A minibinder against a Pasteurellaceae integrating conjugative element protein

The target, a member of the TIGR03757 family: MKKKSYFYSYLAFLIGSTTQLSFANTEPNISVYTTLAYRIENPELATQIYYLDKVEQIENWLSQRFSRDPRIAEQQAKALLNSPQWAEKEKALKESYTGVISGWQNGIKKVPAVLFQSSNGDNAIIYGETNISKAKQLWQQWNQHRGKIQ

The starting binder, 92 residues long: MEEFTEEEREIIAMLSDDPAGALKYLVIRRVAAKKAGSDELRERGRRIYDALNARVDLPLSFEALEAAFDAAAERYSGGDPSDRVEIVRADD

Predicted complex (target, then binder):
């Protein structure tokens, strides 16, 4: 029975996709995968921006809190899951996780990267461009040269 | 290893109502297992993750999620901003 998993997938989709109520269907979904080292210009044009270097920072913070003794480390992990200290890190971790999973599912190989997904043209990943306005122009030109859009 | 301790069953039940929490729990246990150098801790975490995935259909298998985190660490540590802008077709 997968009723719970379908419900949670549906709920997570609704929470993460309020854009369905806010955007015209002809606009591309624009996902940015970057680190704090690469300042994003015109970020308001992106649907979402994932800062992927926060995972390492959070993992390093966690590692400093765990013992090398496996039994103690396991107890520390269980305790941390339910601790108020964790709540401070939780939002940043959730955002970085979502970005890492999304990047894996969408084949992001390096950063900075801008993923364009659209019903009107071919989906593309643009590497090396941090200005989202320029990236959008490049994606549009690339599709025009391929005869996919006007 | 069909059996779980009472503590593990409680964690599975708690996280079945919070699928985002399942992924957070994986990271906590992954880091603990790596710090301790313990394949046993990793395997226990995998079993809990797989039980959750069977209940709530998480977005990636345990192995794929590990691969995604390992690739992210490598790509952002060893990756270089492109000297040239590059466009590639995205599959989906």

The binder's second helix lies across the target's L62, F66, L81 and W86, flanked by acidic E59, E74 and E90. Its fourth helix covers the target's V100, I101 and W104, and its terminal strand pairs with the target's I125 and Y127. All structures and binding effects here are computed estimates, and none has been measured. Each variant is built on the best design so far, the template, and compared with it.

Predicted affinity after E7->L, L41->M and L60->A stands below that of the template. L7 still touches the target's K78 but cannot form a salt bridge, and A60 gives up the leucine's contact with the target's I101 and W104. M41 adds the target's A73, while the binder's R44 loses its salt bridge to E74. Any of these losses could matter.

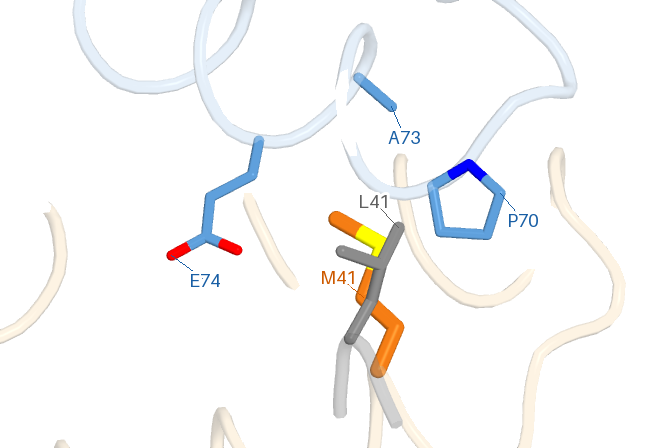
The binder's L41->M beside the target's P70, A73 and E74, with the old side chain gray, the new one orange and target residues blue. The close-ups each come from a single predicted structure, whose polar contacts are dashed; the text follows the consensus of the predictions, so the two can differ.

Upon K24->R, R29->N and V56->A, the modelled complex forms about as readily. R24 keeps the salt bridge to the target's E90, though not the contacts with W86 and Y97. N29 drops the salt bridge to the target's E74, which therefore seems dispensable, and position 56 stays peripheral.

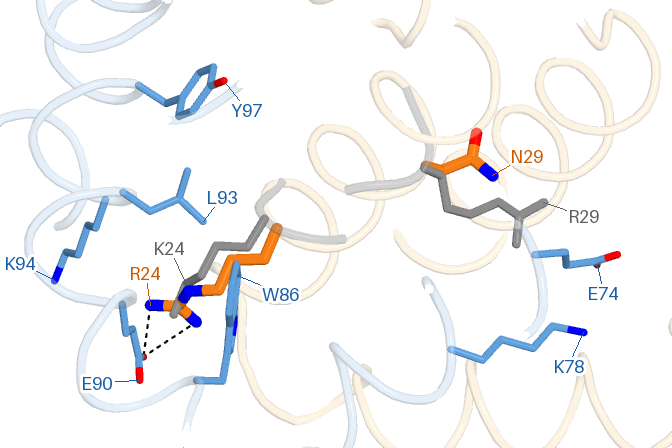
The binder's K24->R and R29->N with the target's E74, W86, E90 and Y97.

Combining E7->A, L41->K and R44->L is expected to lower affinity sharply. The model finds no reliable placement for the binder, so only the old contacts can guide us. Salt bridges to the target's K78 and E74 are removed together, and a charge replaces the leucine that lay against P70.

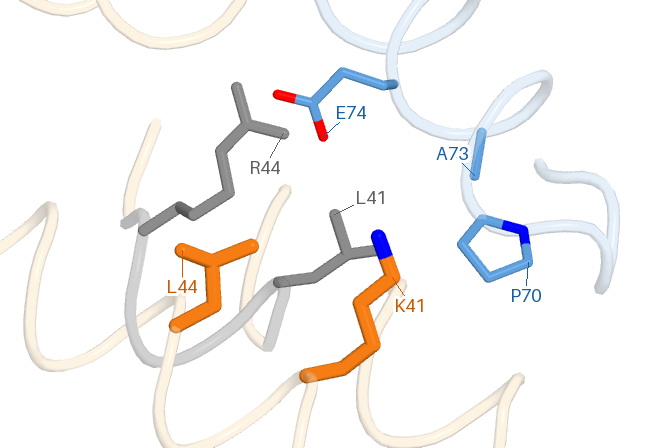
The binder's L41->K and R44->L near the target's P70, A73 and E74.

Predicted affinity after L65->I and I87->W stands far below the template's, again without a trustworthy pose. L65 had touched the target's I101, and I87 had nestled among its I126, L138 and W142. Tryptophan may be too bulky there, though a beta-branched isoleucine could also unsettle the binder's fourth helix.

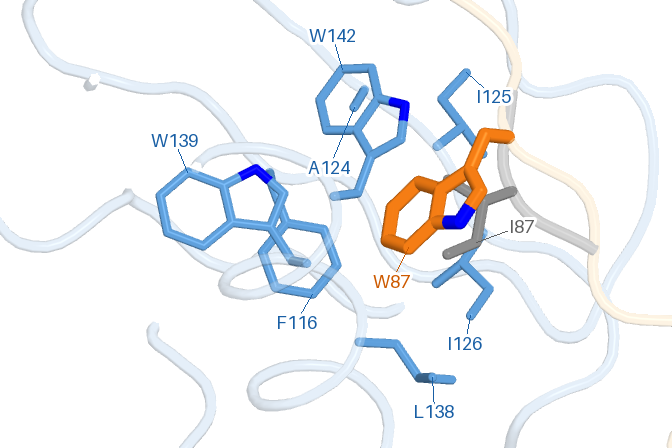
The binder's I87->W among the target's I126, L138 and W142.

Upon R29->Q and D80->P, the modelled complex forms more readily, and this variant becomes the template. Q29 trades the salt bridge to the target's E74 for a glancing contact, and P80, like the aspartate, only grazes the target's Y38. Meanwhile the binder's I11, M14 and L15 settle against the target's K78, N82 and L81, respectively. That closer first helix may explain the gain, as may a loop stiffened by proline.

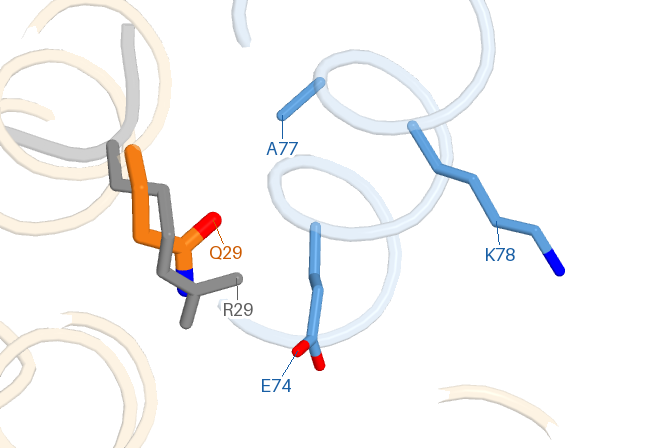
The binder's R29->Q beside the target's E74, A77 and K78.

Introducing A20->T, R75->A and Y76->I is expected to raise affinity, and all three are carried forward. T20 now rests against the target's K94. A75 removes a positive charge from beside the target's K109 and K110. I76 keeps the target's L52 and exchanges K110 and V111 for T35, D53 and E56. Relieved repulsion and a better fit plausibly outweigh the lost hydrogen bonds to the target's I108 backbone.

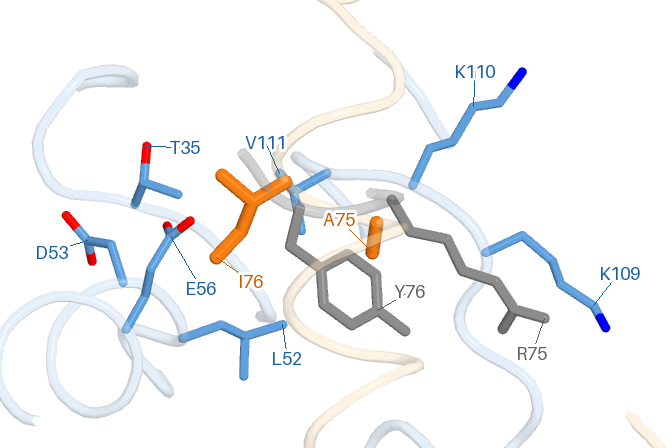
The binder's Y76->I and R75->A with the target's T35, L52, D53, E56, K109 and K110.

Predicted affinity after L23->I, A32->S and I76->V stands roughly level with the template's, so the template stays. I23 still meets the target's L93 and Y97, S32 keeps F66 but loses A73, and V76 gives up only E56. These similar-sized side chains appear to do much the same job.

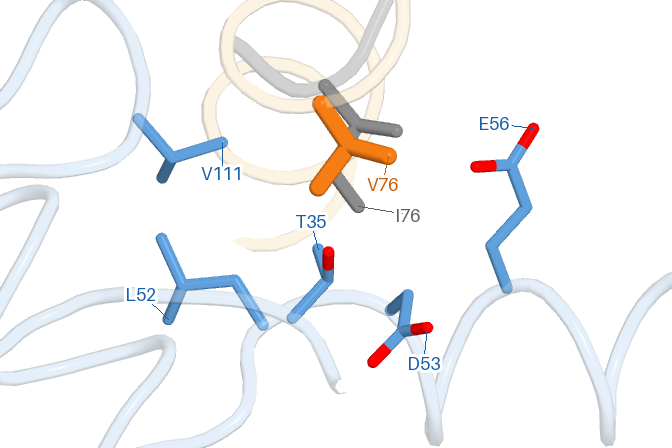
The binder's I76->V near the target's T35, L52, D53 and E56.

Upon T20->S, A72->T and A90->N, the modelled complex forms less readily. S20 still touches the target's K94, T72 adds L52 to V100, and N90 adds L115 while keeping its backbone bond to N123. The contacts do not readily explain the decline, though polar groups against hydrophobic surface may carry a cost.

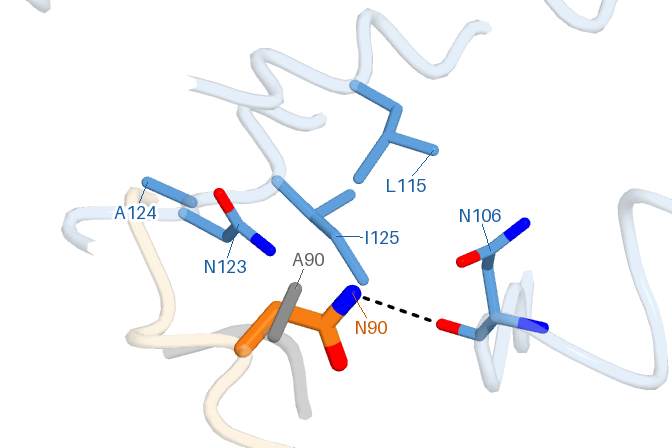
The binder's A90->N beside the target's L115, N123, A124 and I125.

Making D18->E, R44->K and V85->A is expected to leave affinity about intact. E18 remains near the target's like-charged E90, and K44 preserves the salt bridge to E74, suggesting that either basic residue serves. A85 loosens its contact with the target's E129 at no evident cost.

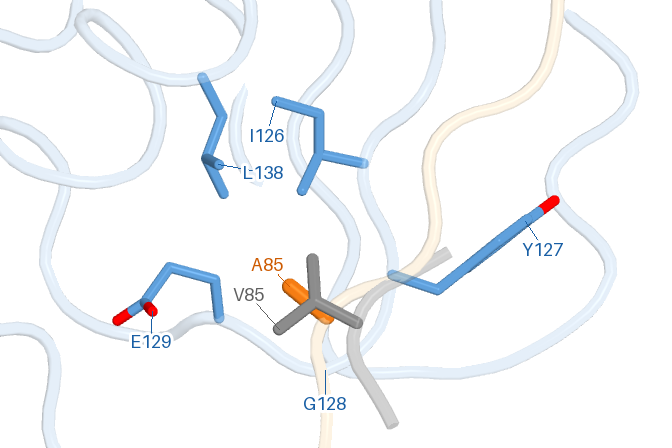
The binder's V85->A near the target's I126, Y127, E129 and L138.

Predicted affinity after T20->E and E86->F stands below the template's. E20 gains a salt bridge to the target's K94, while F86 forfeits one to K110 and keeps the backbone pairing with Y127. The exchange may be unequal, since the phenyl ring finds no new partner.

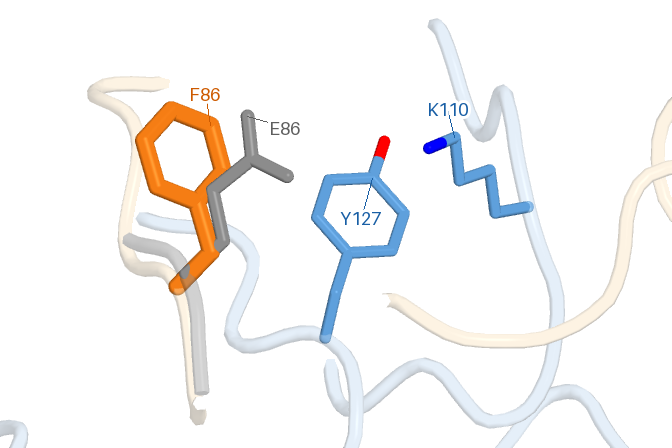
The binder's E86->F beside the target's K110 and Y127.

Upon I28->Y, K35->R and A75->E, the modelled complex forms far less readily, and its geometry is uncertain. I28 had filled a hollow lined by the target's L62, A77, L81 and W86, where tyrosine may not fit. K35 had hydrogen-bonded to the target's backbone at S63 and F66, which arginine might not reproduce. E75 would seem to suit the target's nearby K110, but its effect cannot be separated.

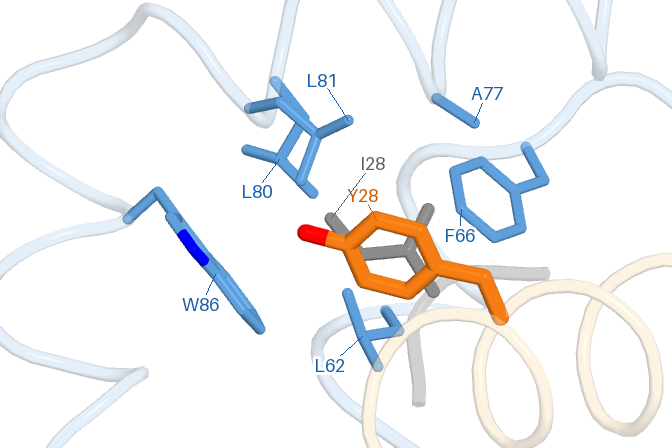
The binder's I28->Y among the target's L62, A77, L81 and W86.

Combining A36->Y, F69->Y and I87->W is expected to lower affinity greatly. Y36 spreads over the target's S67 to P70, Y69 swaps the V100 contact for a hydrogen bond to E59, and W87 adds W139. The binder's L23, A32 and K35 each lose a contact, so the added bulk may displace the second helix. This second steep drop with W87 casts suspicion on it, without isolating it.

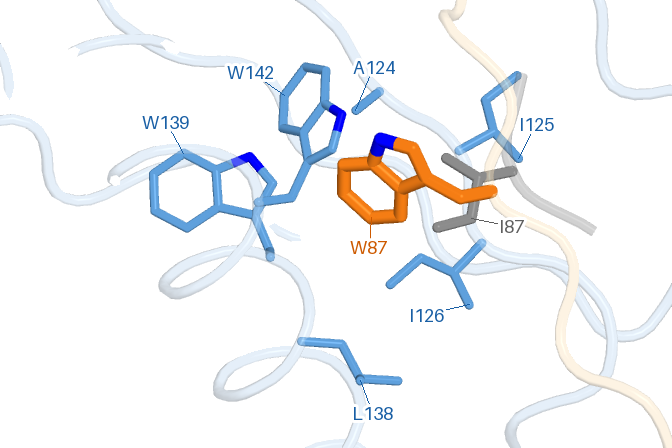
The binder's I87->W with the target's A124, I126, W139 and W142.

Predicted affinity after L23->V, V27->L and L58->F stands above the template's, and this variant takes its place. V23 retains the target's L93 and Y97. Where V27 touched only L93, leucine also reaches the target's I58, E59 and L62. F58 turns a slight contact with the target's Y97 into firm packing against Y97 and I101, and the binder's D18 gains a salt bridge to K94. Fuller coverage of hydrophobic surface is the likely benefit.

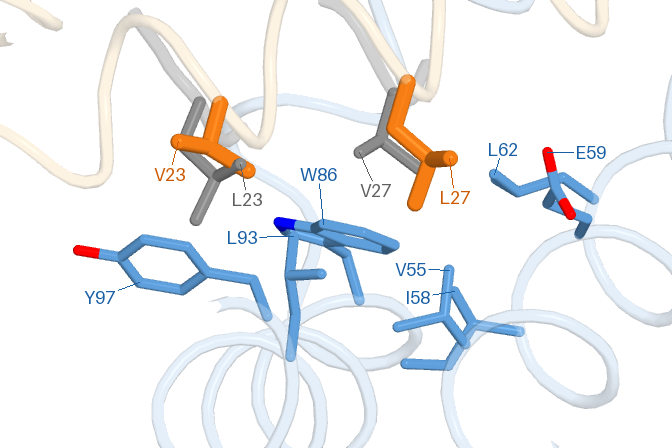
The binder's V27->L and L23->V against the target's I58, E59, L62, L93 and Y97.

Upon L27->K, A32->F and L41->N, the modelled complex forms far less readily. K27 makes a salt bridge to the target's E59 but abandons I58 and L62. F32 moves off the target's F66 toward P70 and A73, and N41 lets go of E74. The binder's first helix loses contacts too. A charge in a greasy patch and crowding at 32 are both plausible causes.

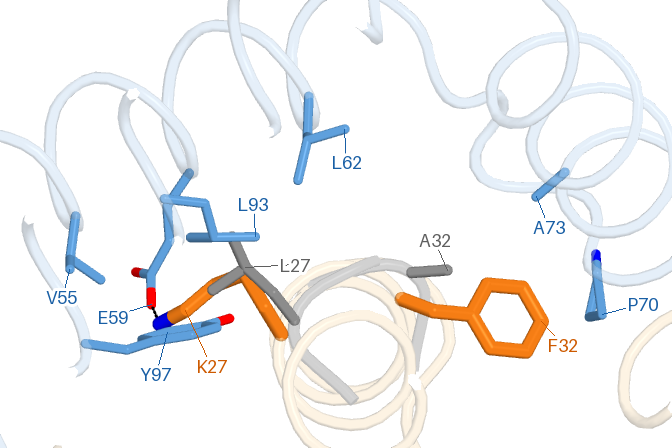
The binder's L27->K and A32->F with the target's E59, L62, P70, A73 and L93.

Introducing V88->S and R89->P is expected to leave affinity much as it is. S88 keeps its backbone bond to the target's I125 but loses the side-chain packing. P89 still touches the target's W142, shedding both the salt bridge to D122 and the repulsion from R146, which may cancel.

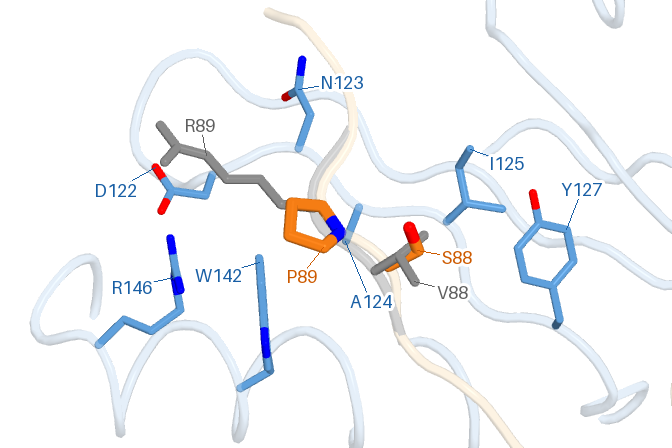
The binder's R89->P and V88->S near the target's D122, I125, W142 and R146.

Predicted affinity after Q29->F, A64->Q and A67->E stands about level with the template's, so these are not kept. F29 lies against the target's A77, K78 and L81, but the binder's I28 loses L81 and D18 loses its salt bridge, perhaps offsetting the gain. Q64 and E67 touch the target's W104 as the alanines did.

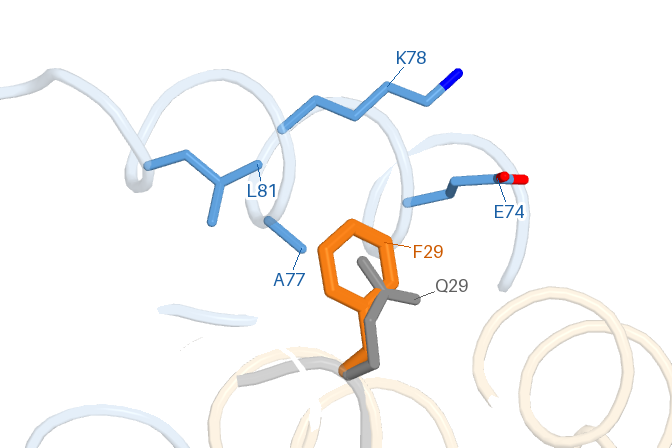
The binder's Q29->F beside the target's A77, K78 and L81.

The best design overall carries A20->T, L23->V, V27->L, R29->Q, L58->F, R75->A, Y76->I and D80->P. It has a confidently modelled interface and is predicted to bind far better than the start.

Its sequence: MEEFTEEEREIIAMLSDDPTGAVKYLLIQRVAAKKAGSDELRERGRRIYDALNARVDFPLSFEALEAAFDAAAEAISGGPPSDRVEIVRADD

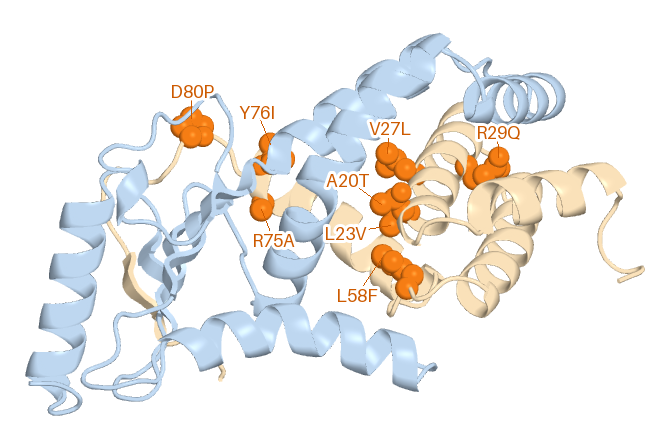
The whole final complex, target pale blue and binder pale orange, with side chains that differ from the start as orange spheres.

For this target, the predictions favor a well-fitted hydrophobic core: aliphatic residues at binder positions 23, 27 and 28 against the target's L62, L81, W86 and L93, with phenylalanine at 58 and leucine at 60 over its Y97, I101 and W104. They favor small residues at binder positions 32 and 75, isoleucine or valine at 76, and a terminal strand that keeps its backbone pairing, with isoleucine at 87. Around the rim, the best designs keep the binder's E7, L41 and K35, basic residues at 24 and 44 facing the target's E90 and E74, and E86 facing its K110.

Since the mutations came in groups, the cautions are inferences. The predictions disfavor large aromatics at binder positions 28, 32 and 87, a charge at 27, and stripping several rim salt bridges at once. A new salt bridge or extra contact does not by itself signal tighter predicted binding.